Biochemist: The target is an archaeal ferrous iron transporter FeoA-like domain-containing protein: MTPLAFTREGRLVRVVEVRGGRGLTRRLAEVGFTPGSTLRVVSSSRGPVVVELCYSSASRCSSCGSCWRLALSFGLAMKVMVEEVESVERT

The starting antibody Fv, numbered sequentially along each chain, is: VH: QVQLVQSGSEVKKPGASVTVSCKASGYTFEIYAMHWVRQAPGQGLEWIGWIIPVNGMTNYGQKFEDRVSMTRETSISTAYMELRSLRSDDTAVYYCLTKLYPRGKLLEYWGQGTLVTVSS VL: DIQMTQSPSTLSASVGDRVTITCRASQTVNKFLAWYQQKPGKAPNILIYKASNLENGVPARFSGGGSGTEFTLTISGLQPDDFATYYCQQDLKDPWTFGQGTKVEIK

Predicted starting complex, target first:
Amino acid sequence: MTPLAFTREGRLVRVVEVRGGRGLTRRLAEVGFTPGSTLRVVSSSRGPVVVELCYSSASRCSSCGSCWRLALSFGLAMKVMVEEVESVERT
Amino acid sequence: QVQLVQSGSEVKKPGASVTVSCKASGYTFEIYAMHWVRQAPGQGLEWIGWIIPVNGMTNYGQKFEDRVSMTRETSISTAYMELRSLRSDDTAVYYCLTKLYPRGKLLEYWGQGTLVTVSS
Amino acid sequence: DIQMTQSPSTLSASVGDRVTITCRASQTVNKFLAWYQQKPGKAPNILIYKASNLENGVPARFSGGGSGTEFTLTISGLQPDDFATYYCQQDLKDPWTFGQGTKVEIK
């Protein structure tokens, strides 16, 4: 697992844990950074890390109506630990 | 020690509702999703949905969407699943479970199960 | 929904046997597949997560393999405690879906 801040654009990741104090951990959980949540990294190359969030599998994020985009500073993105969902086999 | 303790068995008539509770201890209840699954006698497992306790957000299986409500009371670390308009084929053992990821390794915890029997 | 199909439905084996249970998904689940063991009257216990990772406390005779749509659970050197029902489960997408189960019985 690695910090979200090091995840490349377009990658699909699953949140493993949030590192920080209880207050930060709670506030990030309230907006969707909970263990098991799936994210798509939209932008990470300039300034903040922008992600798409859904509380379930991200494959339905753009169609489910419960997904939203959030911007995290690099410092906050360093505290969100993720694991990559391996690339789907080319079909 | 992480523990999920569920409410006791229930006998209900068709058309009634049931609420199963799941009291959590040993971890930070509000930040981990609580999942509910069921198992009809002699059958396999069926996912019902999840709730995120900190904000109350839920996702329900389509089969249950019109009949299930998941809630929680964070002050007592307890999740609730209500199933309405019960039918005989809702007879099952209902389980709560949560997934924790200490240092990136999965630990999964299940409640002991709650038998709900629906009969006339 | 992603349908999970296990084979065989029932398996008769002896202590010491090597047994293999297969799980097939109707579409790719990448490596997001778990294996569970269940004994009568008890909640399921997770054995394997992410296709091949052993859960804490699971004996080394259990192993998982596969990715995408085809997965296996292998028990090398079956023990008396291993006679149970086994389920595969995907958690890539909601709803979670389970295989129909494989009962491993004493021959």

Structural biologist: All structures and binding changes here are computed predictions, not observations.

Biochemist: Will a candidate with aspartate in place of heavy Asn55 and histidine in place of light Lys31 bind worse?

Structural biologist: Yes, far worse, the prediction says. Asn55, in CDR-H2, hydrogen-bonds to the backbone of target Glu30, where aspartate might be repelled, while Lys31 only grazes target Glu86. No reliable pose emerges, so the cause is uncertain.

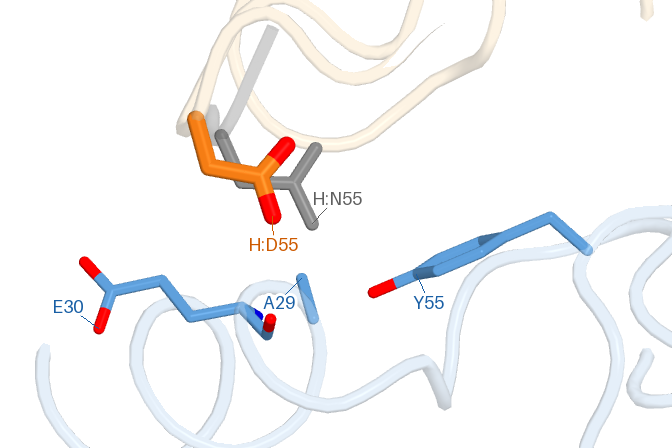
Aspartate in place of heavy Asn55, overlaid on the earlier pose near target Ala29, Glu30 and Tyr55, with old side chain gray, new orange and target blue. Dashes in these pictures mark polar contacts in a single prediction; the description keeps to bonds found in a majority of the models.

Biochemist: Any benefit from tryptophan in place of heavy Tyr32 and tyrosine in place of light Phe32?

Structural biologist: None; the pair is a predicted liability. The original rings rest against target Pro35 (heavy) and target Arg14 and Val85 (light). Both grow, but without a dependable pose I can't blame either.

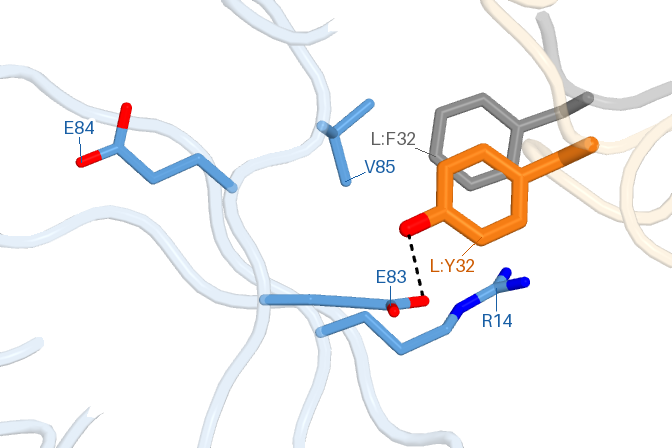
Tyrosine in place of light Phe32, with target Arg14, Glu83, Glu84 and Val85.

Biochemist: Does serine in place of both heavy Asn55 and heavy Tyr101 beat the baseline?

Structural biologist: No, it's predicted to bind more poorly, and its placement is uncertain. Tyr101, in CDR-H3, covers target Val16 and Pro35. Serine probably can't, and may also miss Asn55's hydrogen bond.

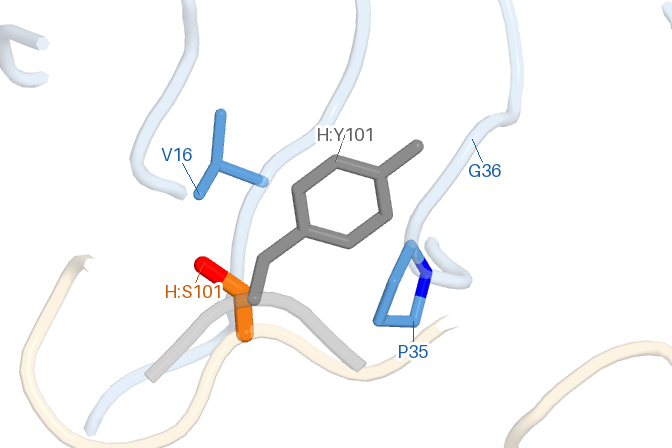
Serine in place of heavy Tyr101, overlaid on the earlier pose near target Val16, Pro35 and Gly36.

Biochemist: Do leucine in place of heavy Glu30 and phenylalanine in place of light Leu92 gain affinity?

Structural biologist: No, predicted affinity falls. Leucine can't keep Glu30's salt bridge to target Arg26, and phenylalanine adds bulk where Leu92 brushes target Arg14 and Val85. The pose is too uncertain to separate them.

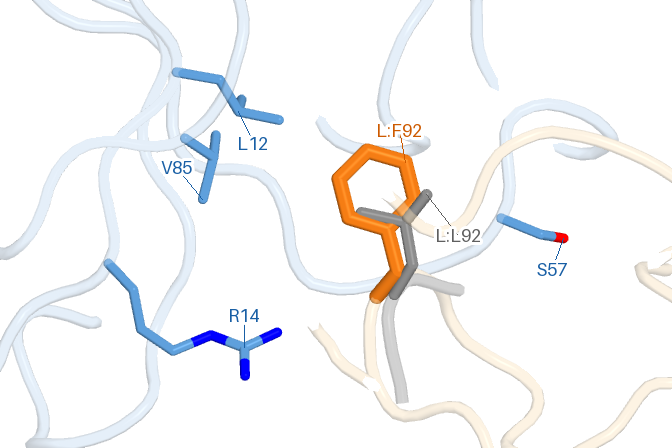
Phenylalanine in place of light Leu92, with target Leu12, Arg14, Ser57 and Val85.

Biochemist: Summarise the effect of leucine in place of heavy Val54 and, on the light chain, histidine in place of Lys31, leucine in place of Ala51 and asparagine in place of Asp91.

Structural biologist: Greatly reduced predicted binding, with no trustworthy pose. Val54 sits against the target's helix at Arg26, Ala29 and Glu30, whereas Ala51 makes no steady contact. Losing Asp91's salt bridge to target Arg14 is one suspect among several.

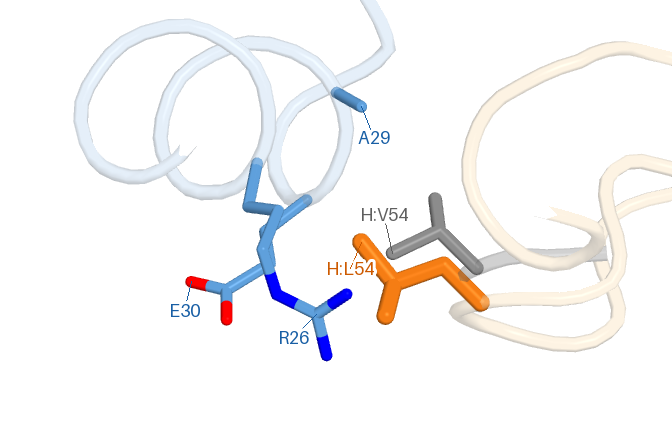
Leucine in place of heavy Val54, with target Arg26, Ala29 and Glu30.

Biochemist: Will leucine in place of heavy Ile52 and tyrosine in place of light Asn30 bind worse?

Structural biologist: No, better in the model, and this becomes the baseline. Asn30, in CDR-L1, hardly reaches the target, while tyrosine lies against its Leu12 and Glu86. Leu52 keeps target Thr34 but loses Tyr55. The ring's reach may explain the gain, though neither substitution is isolated.

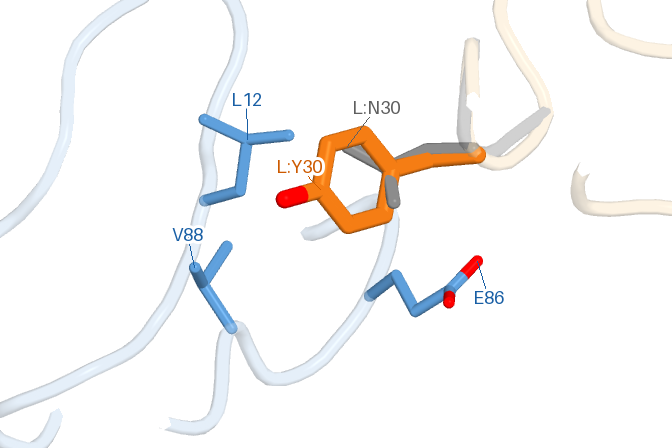
Tyrosine in place of light Asn30, with the old binder overlaid on the new pose near target Leu12, Glu86 and Val88.

Biochemist: Any benefit from histidine in place of light Asp91?

Structural biologist: None; predicted binding weakens. This CDR-L3 residue still hydrogen-bonds to target Arg14, but the salt bridge goes. Added contacts with target Tyr55 and Ser56 don't compensate, suggesting the negative charge matters.

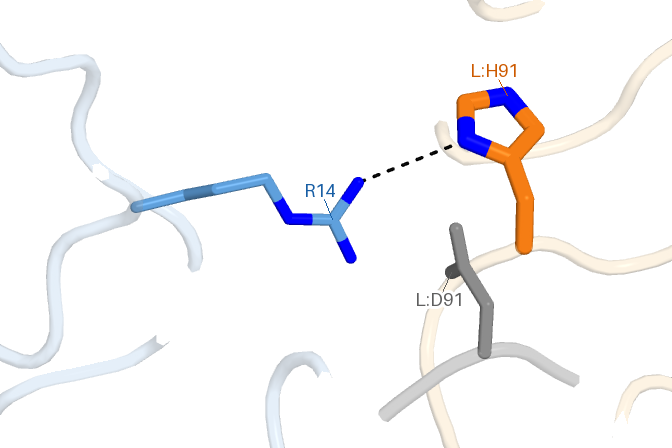
Histidine in place of light Asp91, with target Arg14.

Biochemist: Does methionine in place of light Lys93 make a better binder?

Structural biologist: No, a far poorer one by prediction, without a credible pose. Lys93 leans on target Tyr55, as methionine plausibly could, so the contacts don't explain this.

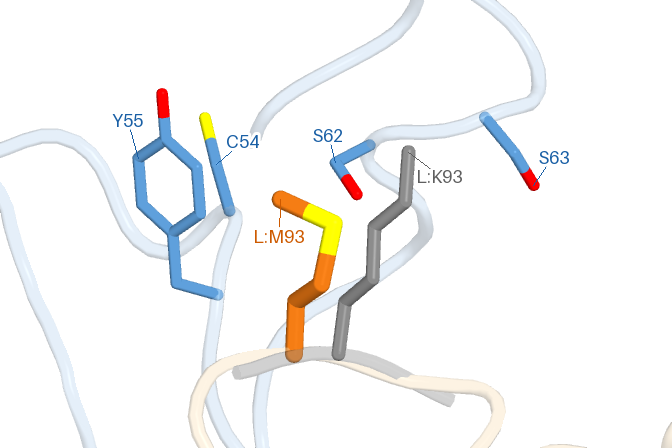
Methionine in place of light Lys93, with target Cys54, Tyr55, Ser62 and Ser63.

Biochemist: Do arginine in place of light Tyr30 and serine in place of light Asp91 raise affinity?

Structural biologist: No, computed affinity drops sharply, and the pose is unresolved. The ring against target Leu12 and Glu86 goes, as does the charge pairing with target Arg14; either could matter.

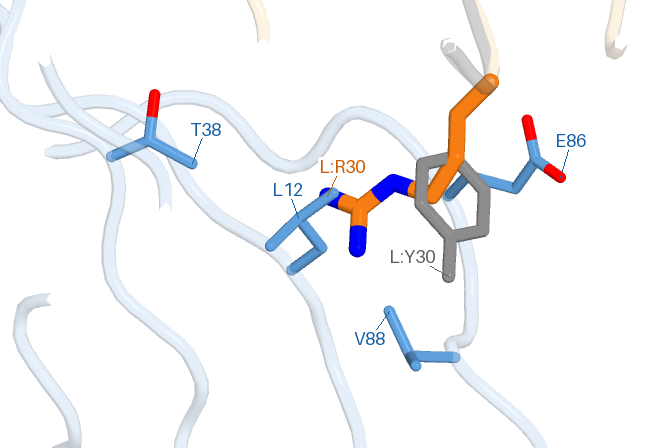
Arginine in place of light Tyr30, overlaid on the earlier pose near target Leu12, Thr38, Glu86 and Val88.

Biochemist: Summarise the effect of tyrosine in place of light Phe32, alone.

Structural biologist: Enhanced predicted binding, so we keep it. The ring stays against target Arg14 and Val85, gives up Thr38 and gains a hydrogen bond to Glu83, probably through its hydroxyl. Its earlier setback may reflect the accompanying heavy-chain tryptophan, though the baseline also differed.

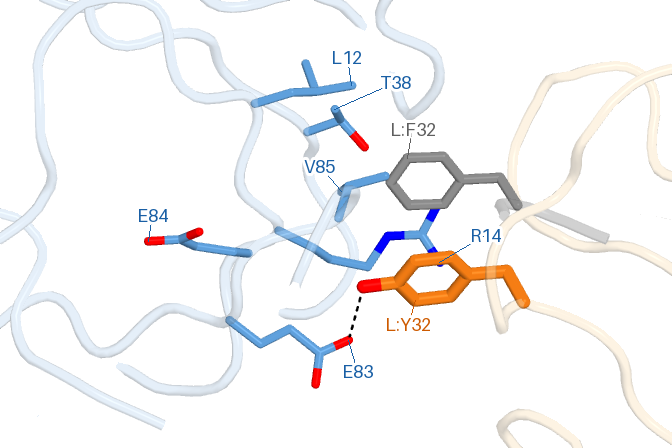
Tyrosine in place of light Phe32, with target Leu12, Arg14, Thr38, Glu83, Glu84 and Val85.

Biochemist: Will glutamine in place of light Tyr32 bind worse?

Structural biologist: Yes, far worse in the model. Glutamine keeps only target Val85, the pose shifts, and light Leu92 loses its backbone hydrogen bond to target Arg14. Polarity apparently can't replace the ring.

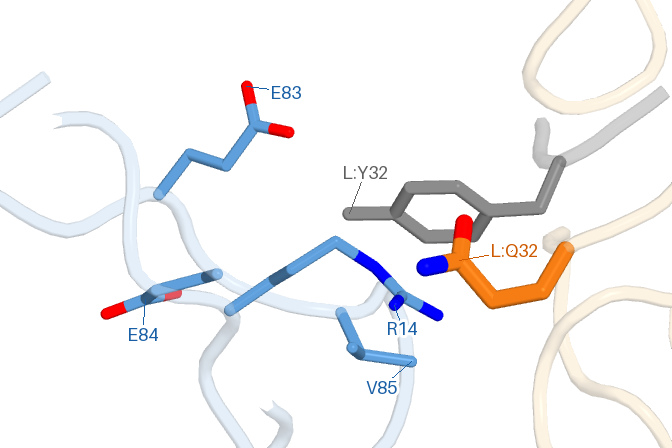
Glutamine in place of light Tyr32, with target Arg14, Glu83, Glu84 and Val85.

Biochemist: Any benefit from tryptophan in place of heavy Ile31, valine in place of heavy Asn59, phenylalanine in place of heavy Arg103 and tyrosine in place of light Asp94?

Structural biologist: None; together they're a large predicted liability. Trp31 covers more of the target's helix, but heavy Val54 loses target Arg26, and Tyr94 gives up Asp94's contact with target Ser57. Positions 59 and 103 stay peripheral. No single culprit is established.

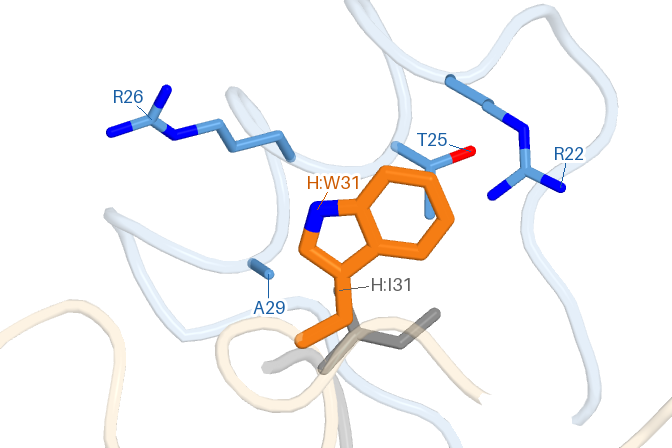
Tryptophan in place of heavy Ile31, with target Arg22, Thr25, Arg26 and Ala29.

Biochemist: Does isoleucine in place of heavy Met57 beat the baseline?

Structural biologist: No, they're predicted to be on par, so methionine stays. Either hydrophobic side chain rests against target Tyr55.

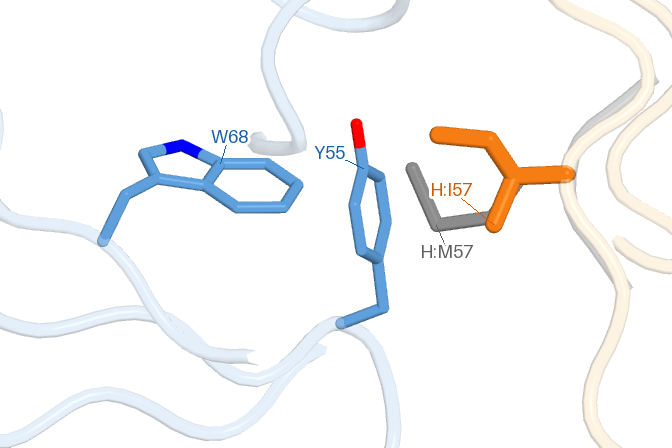
Isoleucine in place of heavy Met57, with target Tyr55 and Trp68.

Biochemist: Is leucine in place of heavy Glu30, alone, a gain-of-affinity substitution?

Structural biologist: No, predicted affinity is essentially unchanged, and glutamate stays. Leucine trades the salt bridge for packing against the same target Arg26, so that charge pair looks dispensable.

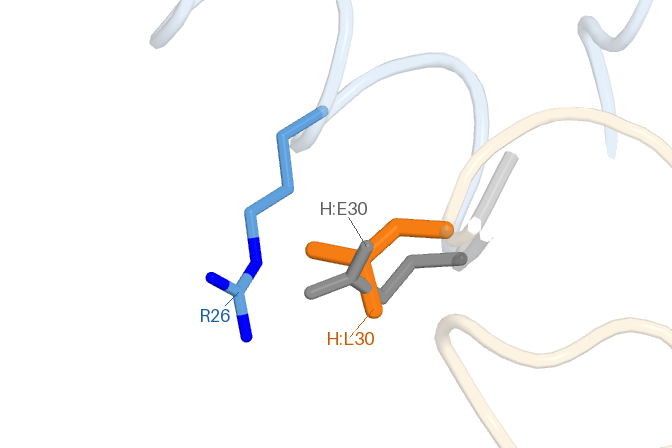
Leucine in place of heavy Glu30, with target Arg26.

Biochemist: Summarise the effect of these heavy-chain substitutions: phenylalanine in place of Ile31, isoleucine in place of Leu52, lysine in place of Asn55 and serine in place of Asn59.

Structural biologist: Enhanced predicted binding, and all are carried forward. Phe31 trades target Ala29 for Arg22, Thr25 and Arg26, while the restored Ile52 adds target Ala29 and Gly32. Lys55 packs against target Glu30 instead of hydrogen-bonding to its backbone. Ser59 forms hydrogen bonds with target Ser57 and Ala58. The credit belongs to the set.

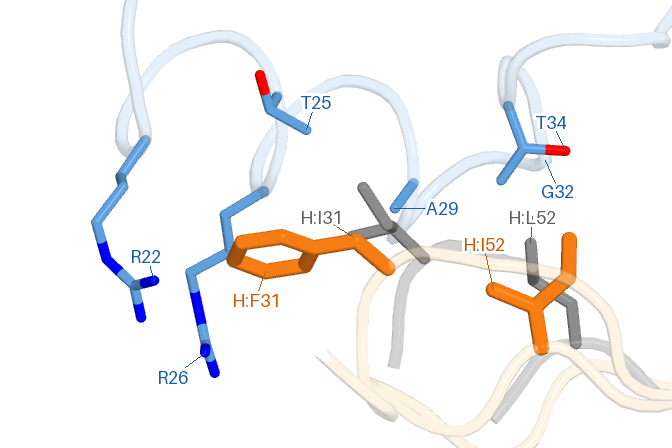
Phenylalanine in place of heavy Ile31 and isoleucine in place of heavy Leu52, with target Arg22, Thr25, Arg26, Ala29, Gly32 and Thr34.

Biochemist: Will binding be worse with aspartate in place of heavy Arg103 and, on the light chain, valine in place of Tyr30, tryptophan in place of Tyr32 and asparagine in place of Leu92?

Structural biologist: Yes, far worse, as modelled. Asp103 brings like charge near target Glu17, and Val30 loses target Val85. Trp32 hydrogen-bonds to target Glu84's backbone instead of Glu83, while Asn92 swaps packing on target Tyr55 for a backbone bond to Arg14. Any of these could contribute.

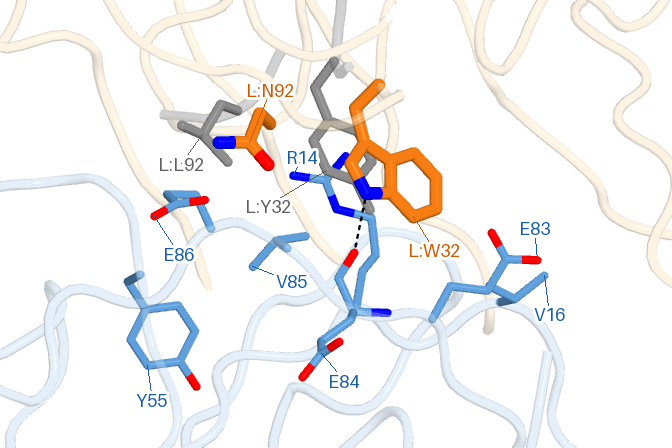
Tryptophan in place of light Tyr32 and asparagine in place of light Leu92, with target Arg14, Val16, Tyr55, Glu83, Glu84, Val85 and Glu86.

Biochemist: Any benefit from glutamate in place of heavy Phe31?

Structural biologist: None; it's a predicted liability. Glutamate keeps target Thr25 and Arg26 but loses Arg22 and forms no salt bridge. Despite its arginines, this patch seems to prefer a ring.

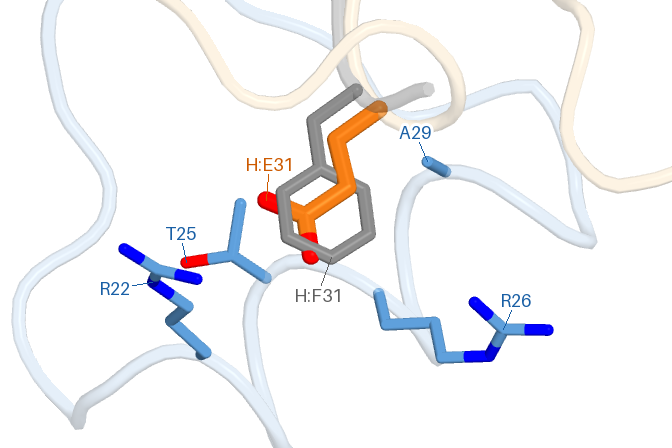
Glutamate in place of heavy Phe31, with target Arg22, Thr25, Arg26 and Ala29.

Biochemist: Do glutamine in place of heavy Val54 and isoleucine in place of light Asp94 make a better binder?

Structural biologist: No, a far poorer one in the prediction. Gln54 keeps valine's helix contacts, but Ile94 loses Asp94's hydrogen bonds to the backbone of target Tyr55 and Ser57. Heavy Ser59 loses bonds to that loop too. I suspect position 94, though it isn't isolated.

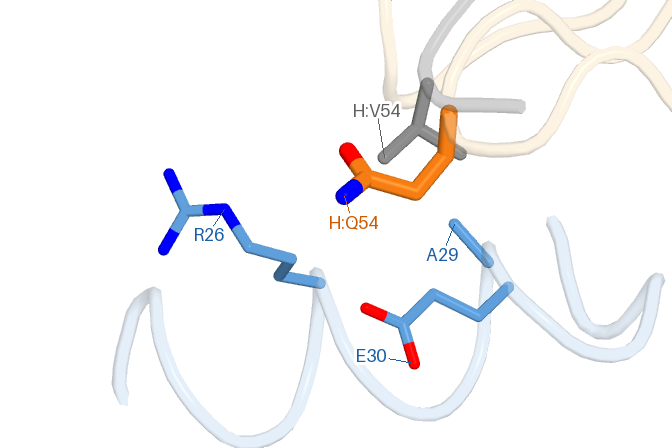
Glutamine in place of heavy Val54, with target Arg26, Ala29 and Glu30.

Biochemist: Which design is best overall?

Structural biologist: The one with heavy Phe31, Lys55 and Ser59 and light Tyr30 and Tyr32. It is predicted to bind far better than the start, with moderate confidence in its interface: VH: QVQLVQSGSEVKKPGASVTVSCKASGYTFEFYAMHWVRQAPGQGLEWIGWIIPVKGMTSYGQKFEDRVSMTRETSISTAYMELRSLRSDDTAVYYCLTKLYPRGKLLEYWGQGTLVTVSS VL: DIQMTQSPSTLSASVGDRVTITCRASQTVYKYLAWYQQKPGKAPNILIYKASNLENGVPARFSGGGSGTEFTLTISGLQPDDFATYYCQQDLKDPWTFGQGTKVEIK

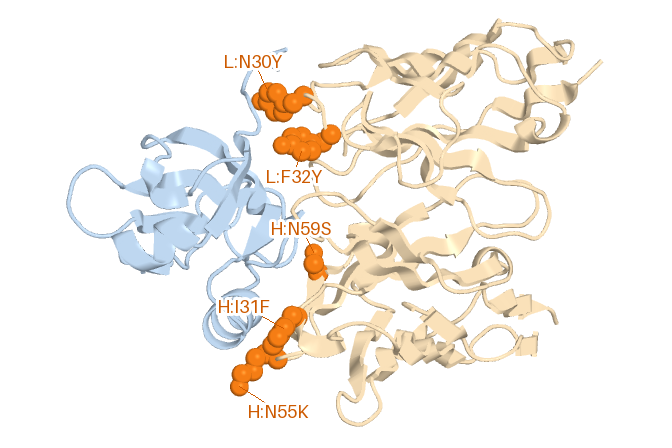
The final complex, target pale blue and binder pale orange, with side chains that differ from the start as orange spheres.

Biochemist: What does this target want from a binder?

Structural biologist: The predictions favor a negative charge at light 91 for target Arg14, and tyrosine at light 32 for ring packing plus a hydrogen bond to target Glu83. On the target's helix they favor an aromatic at heavy 31, with compact hydrophobic Ile52 and Val54 alongside. Heavy 30 and 57 tolerate the hydrophobic swaps tried.

With support only from combined substitutions, they favor rings at light 30 and heavy 101, and small polar side chains, heavy Ser59 and light Asp94, along the target's Tyr55 to Ala58 loop.

They argue against removing the ring at light 32 or heavy 31, neutralising light Asp91 or putting methionine at light 93. More tentatively, they disfavor aspartate near target Glu17 or Glu30.